Nanobody variants against a DUF302 domain-containing protein

The target is a DUF302 domain-containing protein from the TACK group of archaea, and the sequence used may be a single domain of it. The site is mostly helical, with a few loop residues, and mixes charged and nonpolar side chains.

Target sequence: MIIKECKFSFEECEKIIKDKIKEVGEIFAEMDHSKNAEKVGLSLPKDKVIIFGNPRAGTLLMQEKIEVSLDLPLRIAIWEKDGKTFLGIKMPSEIAREYGITHEIIKKMDEAVNYVISSIT

Starting nanobody (VHH) sequence: EVQLVESGGGVVQPGGSLRLSCAASGFTFSNNEMYWYRQAAGIERELIARITSRGNTFYVDSVKGRFTISRDNSENTMYLQMNSLRAEDTGLYYCAKFGDGIRSIFKEIWGQGTLVTVSS

Numbering runs sequentially along each chain and follows no antibody scheme. All structures and changes in binding are computed predictions, and none has been confirmed by measurement. Each mutant is made from and compared with the parent sequence, meaning the best design up to that point. The first parent is the starting nanobody, which has no reliable modelled position on the target.

1. With asparagine in place of Arg50 in the binder's CDR2, the interface is predicted to become stronger. The nanobody now takes a defined position, in which Asn50 only grazes target His103. There are no earlier contacts to compare, but so light a touch suggests that the benefit lies in removing a long, charged side chain. Asn50 is carried forward.

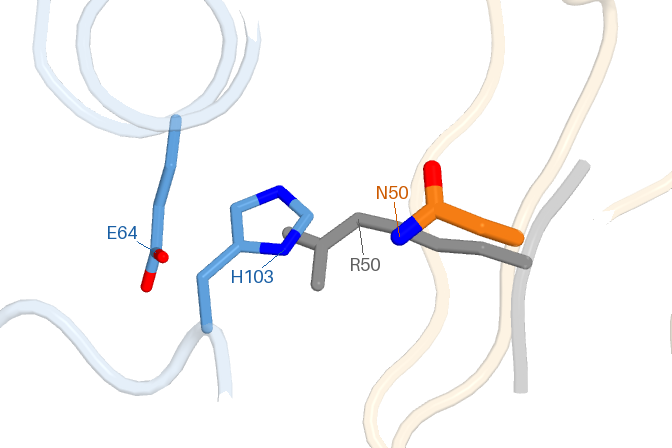
Asparagine (orange) in place of Arg50 (gray), with target Glu64 and His103 in blue. Throughout, dashed lines are the polar contacts of just the one model drawn; only those that persist from model to model count as bonds in the text.

2. For alanine in place of Ser53 in CDR2, predicted binding deteriorates relative to the parent sequence. Ser53 hydrogen-bonds to target Glu104 through both its backbone and its hydroxyl, whereas alanine hardly reaches that residue. Binder Glu33 also loses its bond to the Glu104 backbone, so the hydroxyl probably helps secure a wider polar network. Ser53 stays.

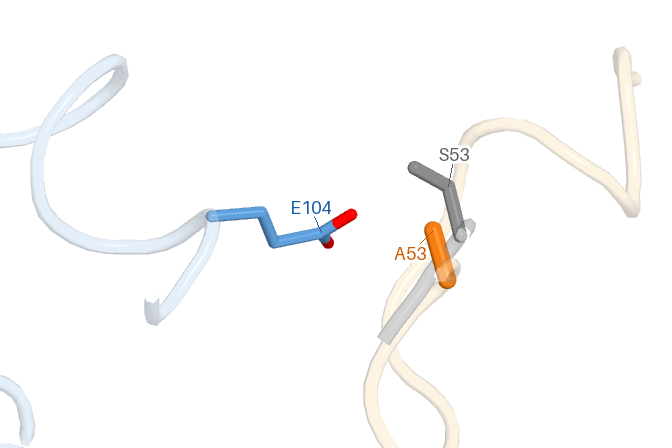
Alanine in place of Ser53, beside target Glu104.

3. Lysine in place of Ser53, together with glutamine in place of Asp100 in CDR3, is computed to be far worse than the parent sequence. The original residues supply hydrogen bonds to target Glu104 and a salt bridge to target Lys108, respectively. The mutant cannot be placed reliably, and the loss cannot be divided between its two mutations. Neither is kept.

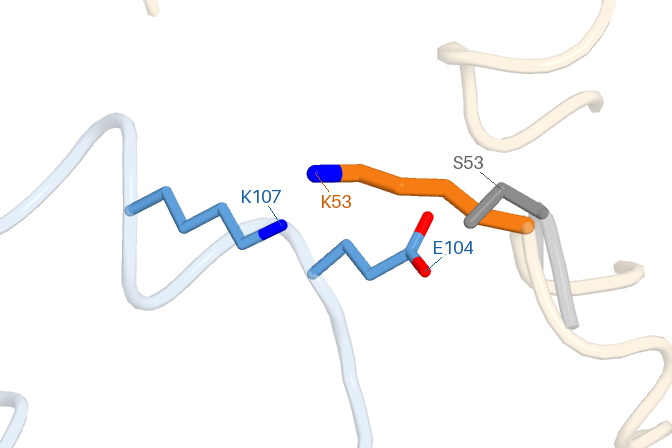
Lysine in place of Ser53, overlaid on the parent's pose, with target Glu104 and Lys107.

4. The variant with histidine in place of Phe58 in CDR2 and leucine in place of Ile105 in CDR3 is predicted to bind far more avidly than the parent sequence. Phe58 simply rests against target Glu64. Histidine keeps that contact, and its polar ring adds hydrogen bonds to target Glu64 and Thr102. Leucine, branched farther from the backbone than isoleucine, retains the packing against target Lys108 and Glu111 and also reaches Ala112. Either or both could account for the gain, and both are carried forward.

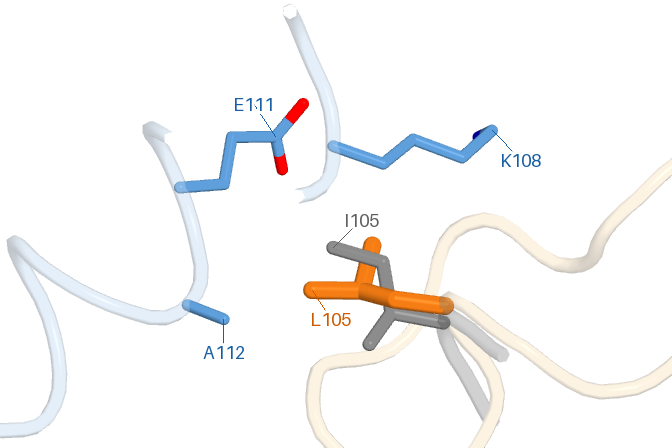
Leucine in place of binder Ile105, with target Lys108, Glu111 and Ala112.

5. The mutant with alanine in place of Tyr35 in CDR1 and tyrosine in place of Phe106 in CDR3 is expected to bind far less avidly than the parent sequence. Tyr35 lightly brushes target Leu60, His103 and Ile105, while Phe106 nestles among target Asn54, Ala57, Ile105, Lys108, Met109 and Ala112. No dependable complex emerges for the mutant, which is dropped. A hydroxyl may be unwelcome in that largely nonpolar pocket, but losing the Tyr35 ring could also matter.

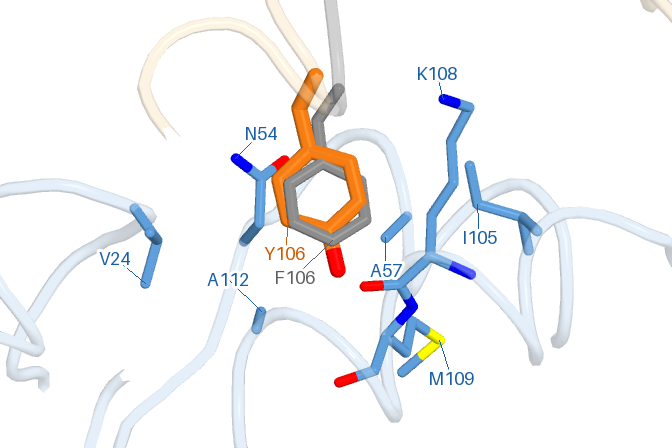
Tyrosine in place of Phe106, among target Val24, Asn54, Ala57, Ile105, Lys108, Met109 and Ala112.

6. With asparagine in place of Thr52 in CDR2 and aspartate in place of Phe98 in CDR3, the modelled interface becomes much weaker. Phe98 packs against target Leu60, Ile105 and Lys108, whereas Asp98 forms a salt bridge with target Arg56. Position 52 leaves target Glu104 and only skims Glu64 and His103. Binder Glu33 exchanges its hold on target Glu104 and Ile105 for contact with Leu60, and binder Tyr35 and Tyr37 meet Arg56. The nanobody appears to shift into a poorer arrangement, and the pair is discarded.

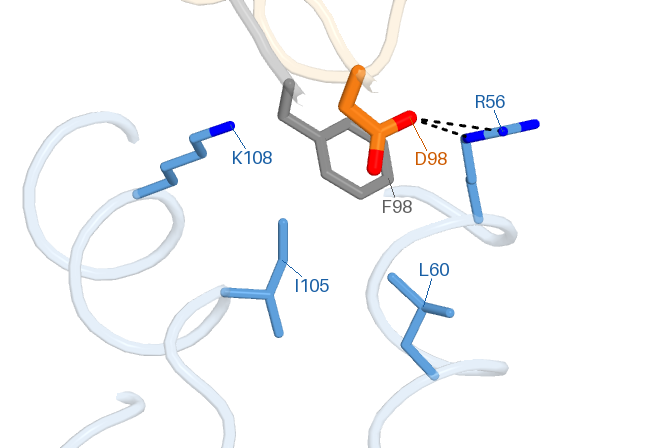
Aspartate in place of Phe98, with target Arg56, Leu60, Ile105 and Lys108.

7. For asparagine in place of Thr52 alone, predicted binding stays about the same. Asn52 lies against target Glu104 as threonine does, and adds a hydrogen bond to the backbone of target Thr102 without evident benefit. This tolerance points to Asp98 as the likely main problem in mutant 6. The parent sequence keeps Thr52.

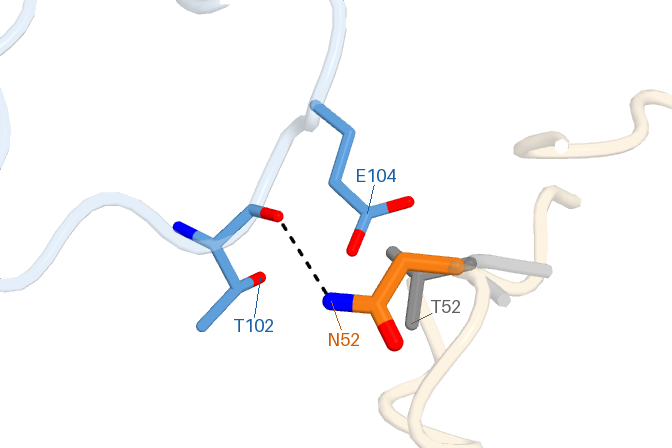
Asparagine in place of Thr52, with target Thr102 and Glu104.

8. Asparagine in place of Thr52, combined with arginine in place of Leu105, is predicted to be far worse than the parent sequence. In the parent, Thr52 contacts target Glu104, and Leu105 lies along target Lys108, Glu111 and Ala112. The mutant has no trustworthy placement and is set aside. Since Asn52 is tolerated alone, arginine is the probable cause, perhaps being too long and polar for the surface that leucine covers.

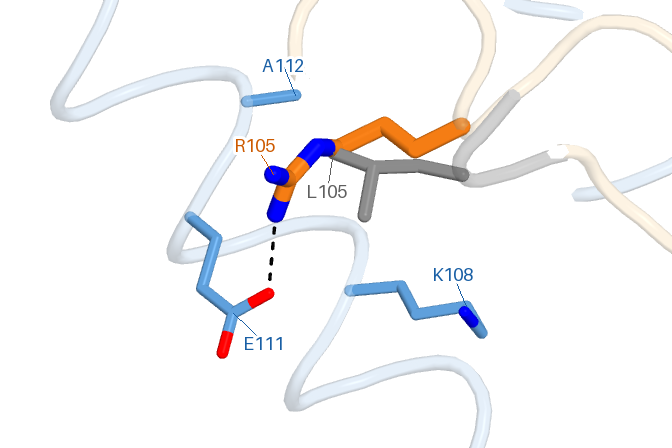
Arginine in place of Leu105, with target Lys108, Glu111 and Ala112.

9. The variant with aspartate in place of Glu33 in CDR1 and phenylalanine in place of Glu108 in CDR3 is expected to bind much less avidly than the parent sequence. Glu33 hydrogen-bonds to target His103 and the backbone of target Glu104 and Ile105, while the shorter aspartate engages only Glu104. Phe108 gives up a salt bridge to target Arg56 for a glancing contact. Binder Thr52 and Ser53 also lose their grip on Glu104. Both mutations plausibly contribute, and neither is retained.

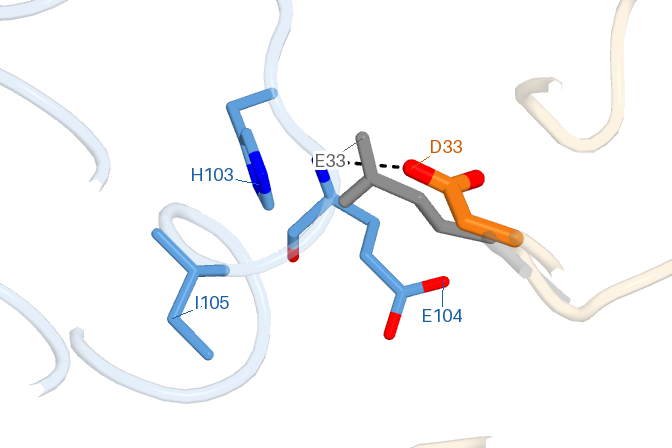
Aspartate in place of Glu33, with target His103, Glu104 and Ile105.

10. The mutant with tyrosine in place of Glu33 should, by prediction, bind far less avidly than the parent sequence. Tyrosine still packs against target His103 and Glu104 and bonds to the latter, but the hydrogen bonds to His103 and the target Ile105 backbone disappear. Binder Thr52 and Ser53 again lose their interactions with Glu104, suggesting that the bulky ring disturbs the seating of CDR2. Glu33 stays.

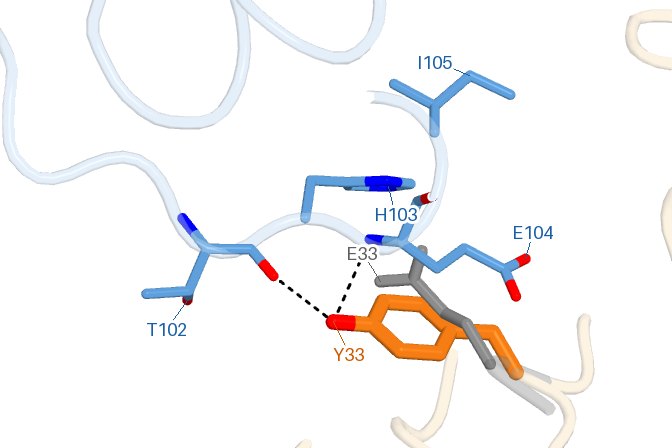
Tyrosine in place of Glu33, with target Thr102, His103, Glu104 and Ile105.

11. With glutamine in place of Glu33, the interface is predicted to become weaker. Glutamine has nearly the same shape and removes a negative charge close to target Glu104. Most contacts survive, and binder Tyr35 gains packing against target His103, but the bond to the target Ile105 backbone is lost. A carboxylate accepts hydrogen bonds at both oxygens, which may outweigh the nearby repulsion. Glutamate is retained.

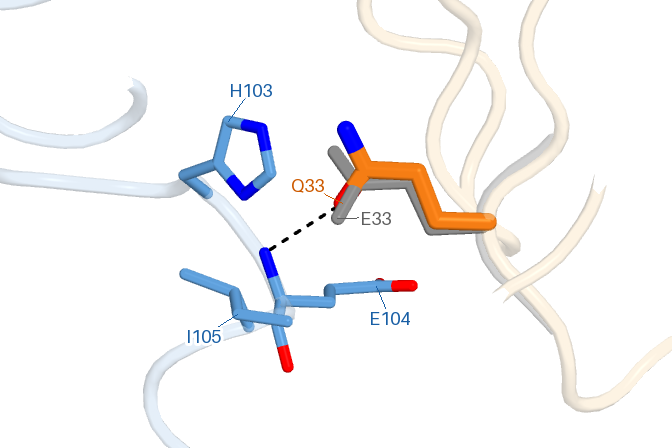
Glutamine in place of Glu33, with target His103, Glu104 and Ile105.

12. For tryptophan in place of Ile102 in CDR3, predicted binding deteriorates sharply. Isoleucine makes nonpolar contact with target Val24 and Tyr115. With tryptophan the nanobody's position is uncertain, so no new contacts are available to explain the result. The rigid indole may simply be too large for this patch. Ile102 stays.

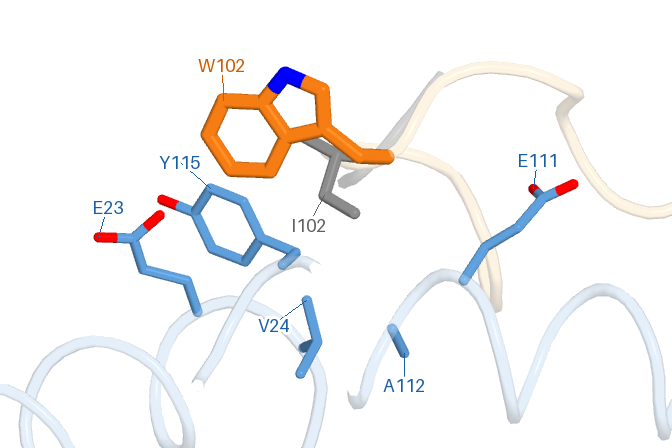
Tryptophan in place of Ile102, with target Glu23, Val24, Glu111, Ala112 and Tyr115.

13. Histidine in place of Tyr35, with tyrosine in place of Asp100, is computed to be far worse than the parent sequence. Tyr35 makes only faint contacts with target Leu60, His103 and Ile105, while Asp100 pairs with target Lys108. The mutant yields no convincing complex and is dropped. Losing the salt bridge is a plausible cause, as in mutant 3, but neither position is changed alone here.

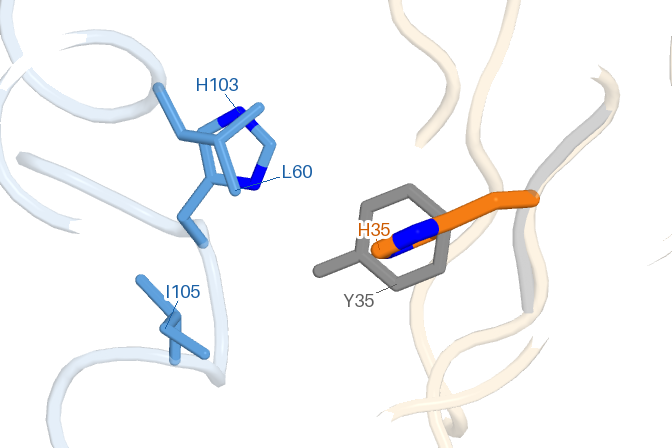
Histidine in place of Tyr35, overlaid on the parent's pose, with target Leu60, His103 and Ile105.

14. The variant with lysine in place of Leu105 is predicted to bind far less avidly than the parent sequence. Leucine covers target Lys108, Glu111 and Ala112, while the lysine mutant finds no well-defined position. Together with mutant 8, this suggests that a long, positive side chain suits the spot poorly, despite the chance to pair with Glu111. Repulsion from Lys108 may contribute. Leu105 stays.

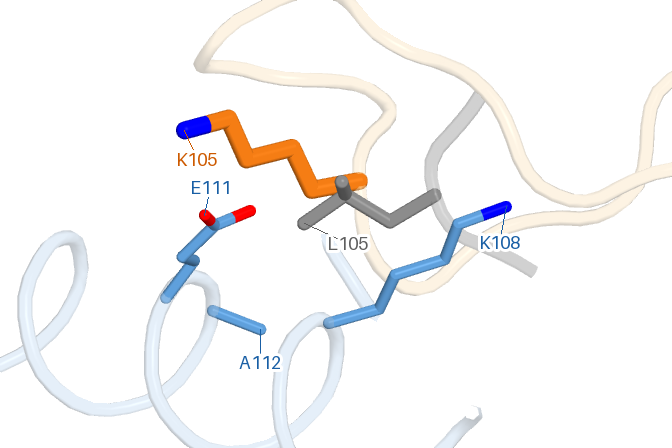
Lysine in place of Leu105, with target Lys108, Glu111 and Ala112.

15. The mutant with aspartate in place of Glu108 is expected to bind much less avidly than the parent sequence. Glu108 forms a salt bridge with target Arg56. Aspartate preserves the charge but is one methylene shorter, and the complex can no longer be modelled with confidence. Reach therefore seems to matter as well as charge, and Glu108 is kept.

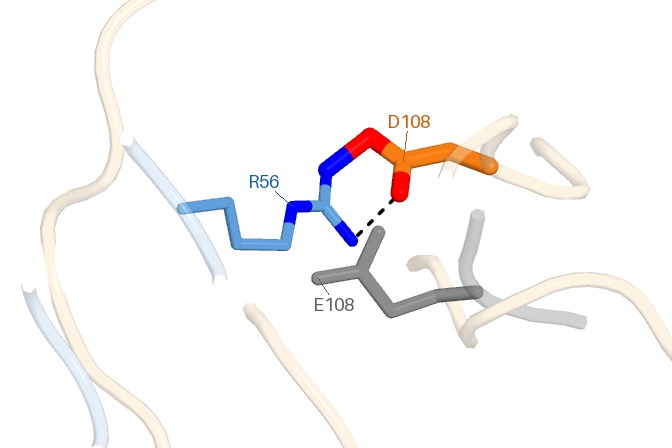
Aspartate in place of Glu108, beside target Arg56.

16. With arginine in place of Asn50, restoring the starting residue, the modelled interface becomes far weaker. Asparagine scarcely meets target His103, whereas arginine packs against it and forms a salt bridge with target Glu64. However, binder Glu33 loses its bond to the target Ile105 backbone. The large side chain seems to gain its contacts at the expense of a more valuable network, and it is not kept.

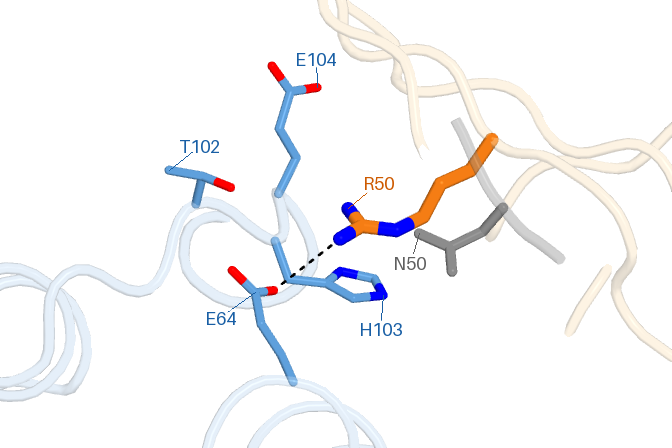
Arginine in place of Asn50, with target Glu64, Thr102, His103 and Glu104.

17. For serine in place of Asn50, predicted binding improves relative to the parent sequence. Serine, like asparagine, only grazes target His103, but binder His58 now packs against that residue. A smaller side chain may let its neighbours settle closer, which fits the order of serine over asparagine over arginine. Ser50 is carried forward.

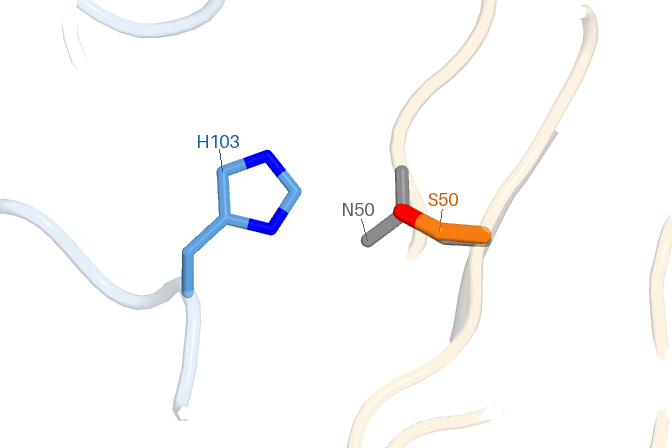
Serine in place of Asn50, beside target His103.

18. Tryptophan in place of Glu108 is computed to be far worse than the parent sequence. Glutamate both lies against target Arg56 and pairs with its charge, while the mutant has no reliable placement. An indole can stack on arginine but cannot form a salt bridge, which may explain the loss. Glu108 stays.

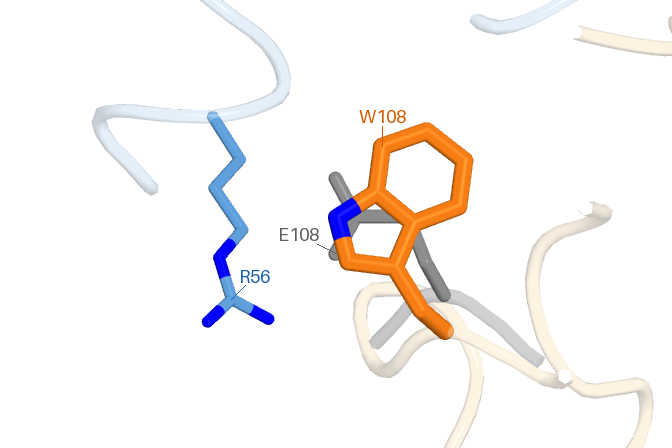
Tryptophan in place of Glu108, beside target Arg56.

The best design overall is mutant 17, which is predicted to bind far better than the starting nanobody. It carries serine in place of Arg50, histidine in place of Phe58 and leucine in place of Ile105.

Final sequence: EVQLVESGGGVVQPGGSLRLSCAASGFTFSNNEMYWYRQAAGIERELIASITSRGNTHYVDSVKGRFTISRDNSENTMYLQMNSLRAEDTGLYYCAKFGDGIRSLFKEIWGQGTLVTVSS

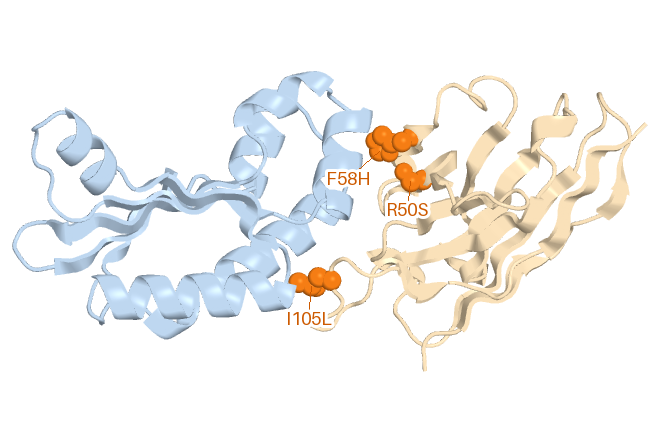
The whole final complex, with the target in pale blue, the binder in pale orange and the side chains that differ from the start as orange spheres.

The predictions favor a binder with a closely fitted polar network around target residues 102 to 105. Binder position 33 prefers glutamate, the only residue tried there that bonds to the target Ile105 backbone. Serine at 53 holds target Glu104, and position 52 accepts threonine or asparagine. Position 50 does best with a small side chain. Histidine at 58 links target Glu64, Thr102 and His103, although its benefit is seen only together with leucine at 105.

In CDR3, the favored design sets nonpolar side chains against the target's helices: Phe98 on Leu60 and Ile105, Ile102 on Val24 and Tyr115, Leu105 by Ala112, and Phe106 in the pocket around Ala57 and Met109. Salt bridges accompany them, from binder Asp100, Arg103 and Glu108 to target Lys108, Glu23 and Arg56, respectively. Single mutations support the choices at binder positions 102, 105 and 108. The others rest on paired mutations or, for Arg103, on the modelled structure alone.

On the binder, the predictions argue against arginine at 50, tryptophan at 102, long positive side chains at 105, removal of the Ser53 hydroxyl, and shorter or uncharged replacements for Glu33 and Glu108. They also favor keeping the existing network intact over adding a salt bridge that disturbs it.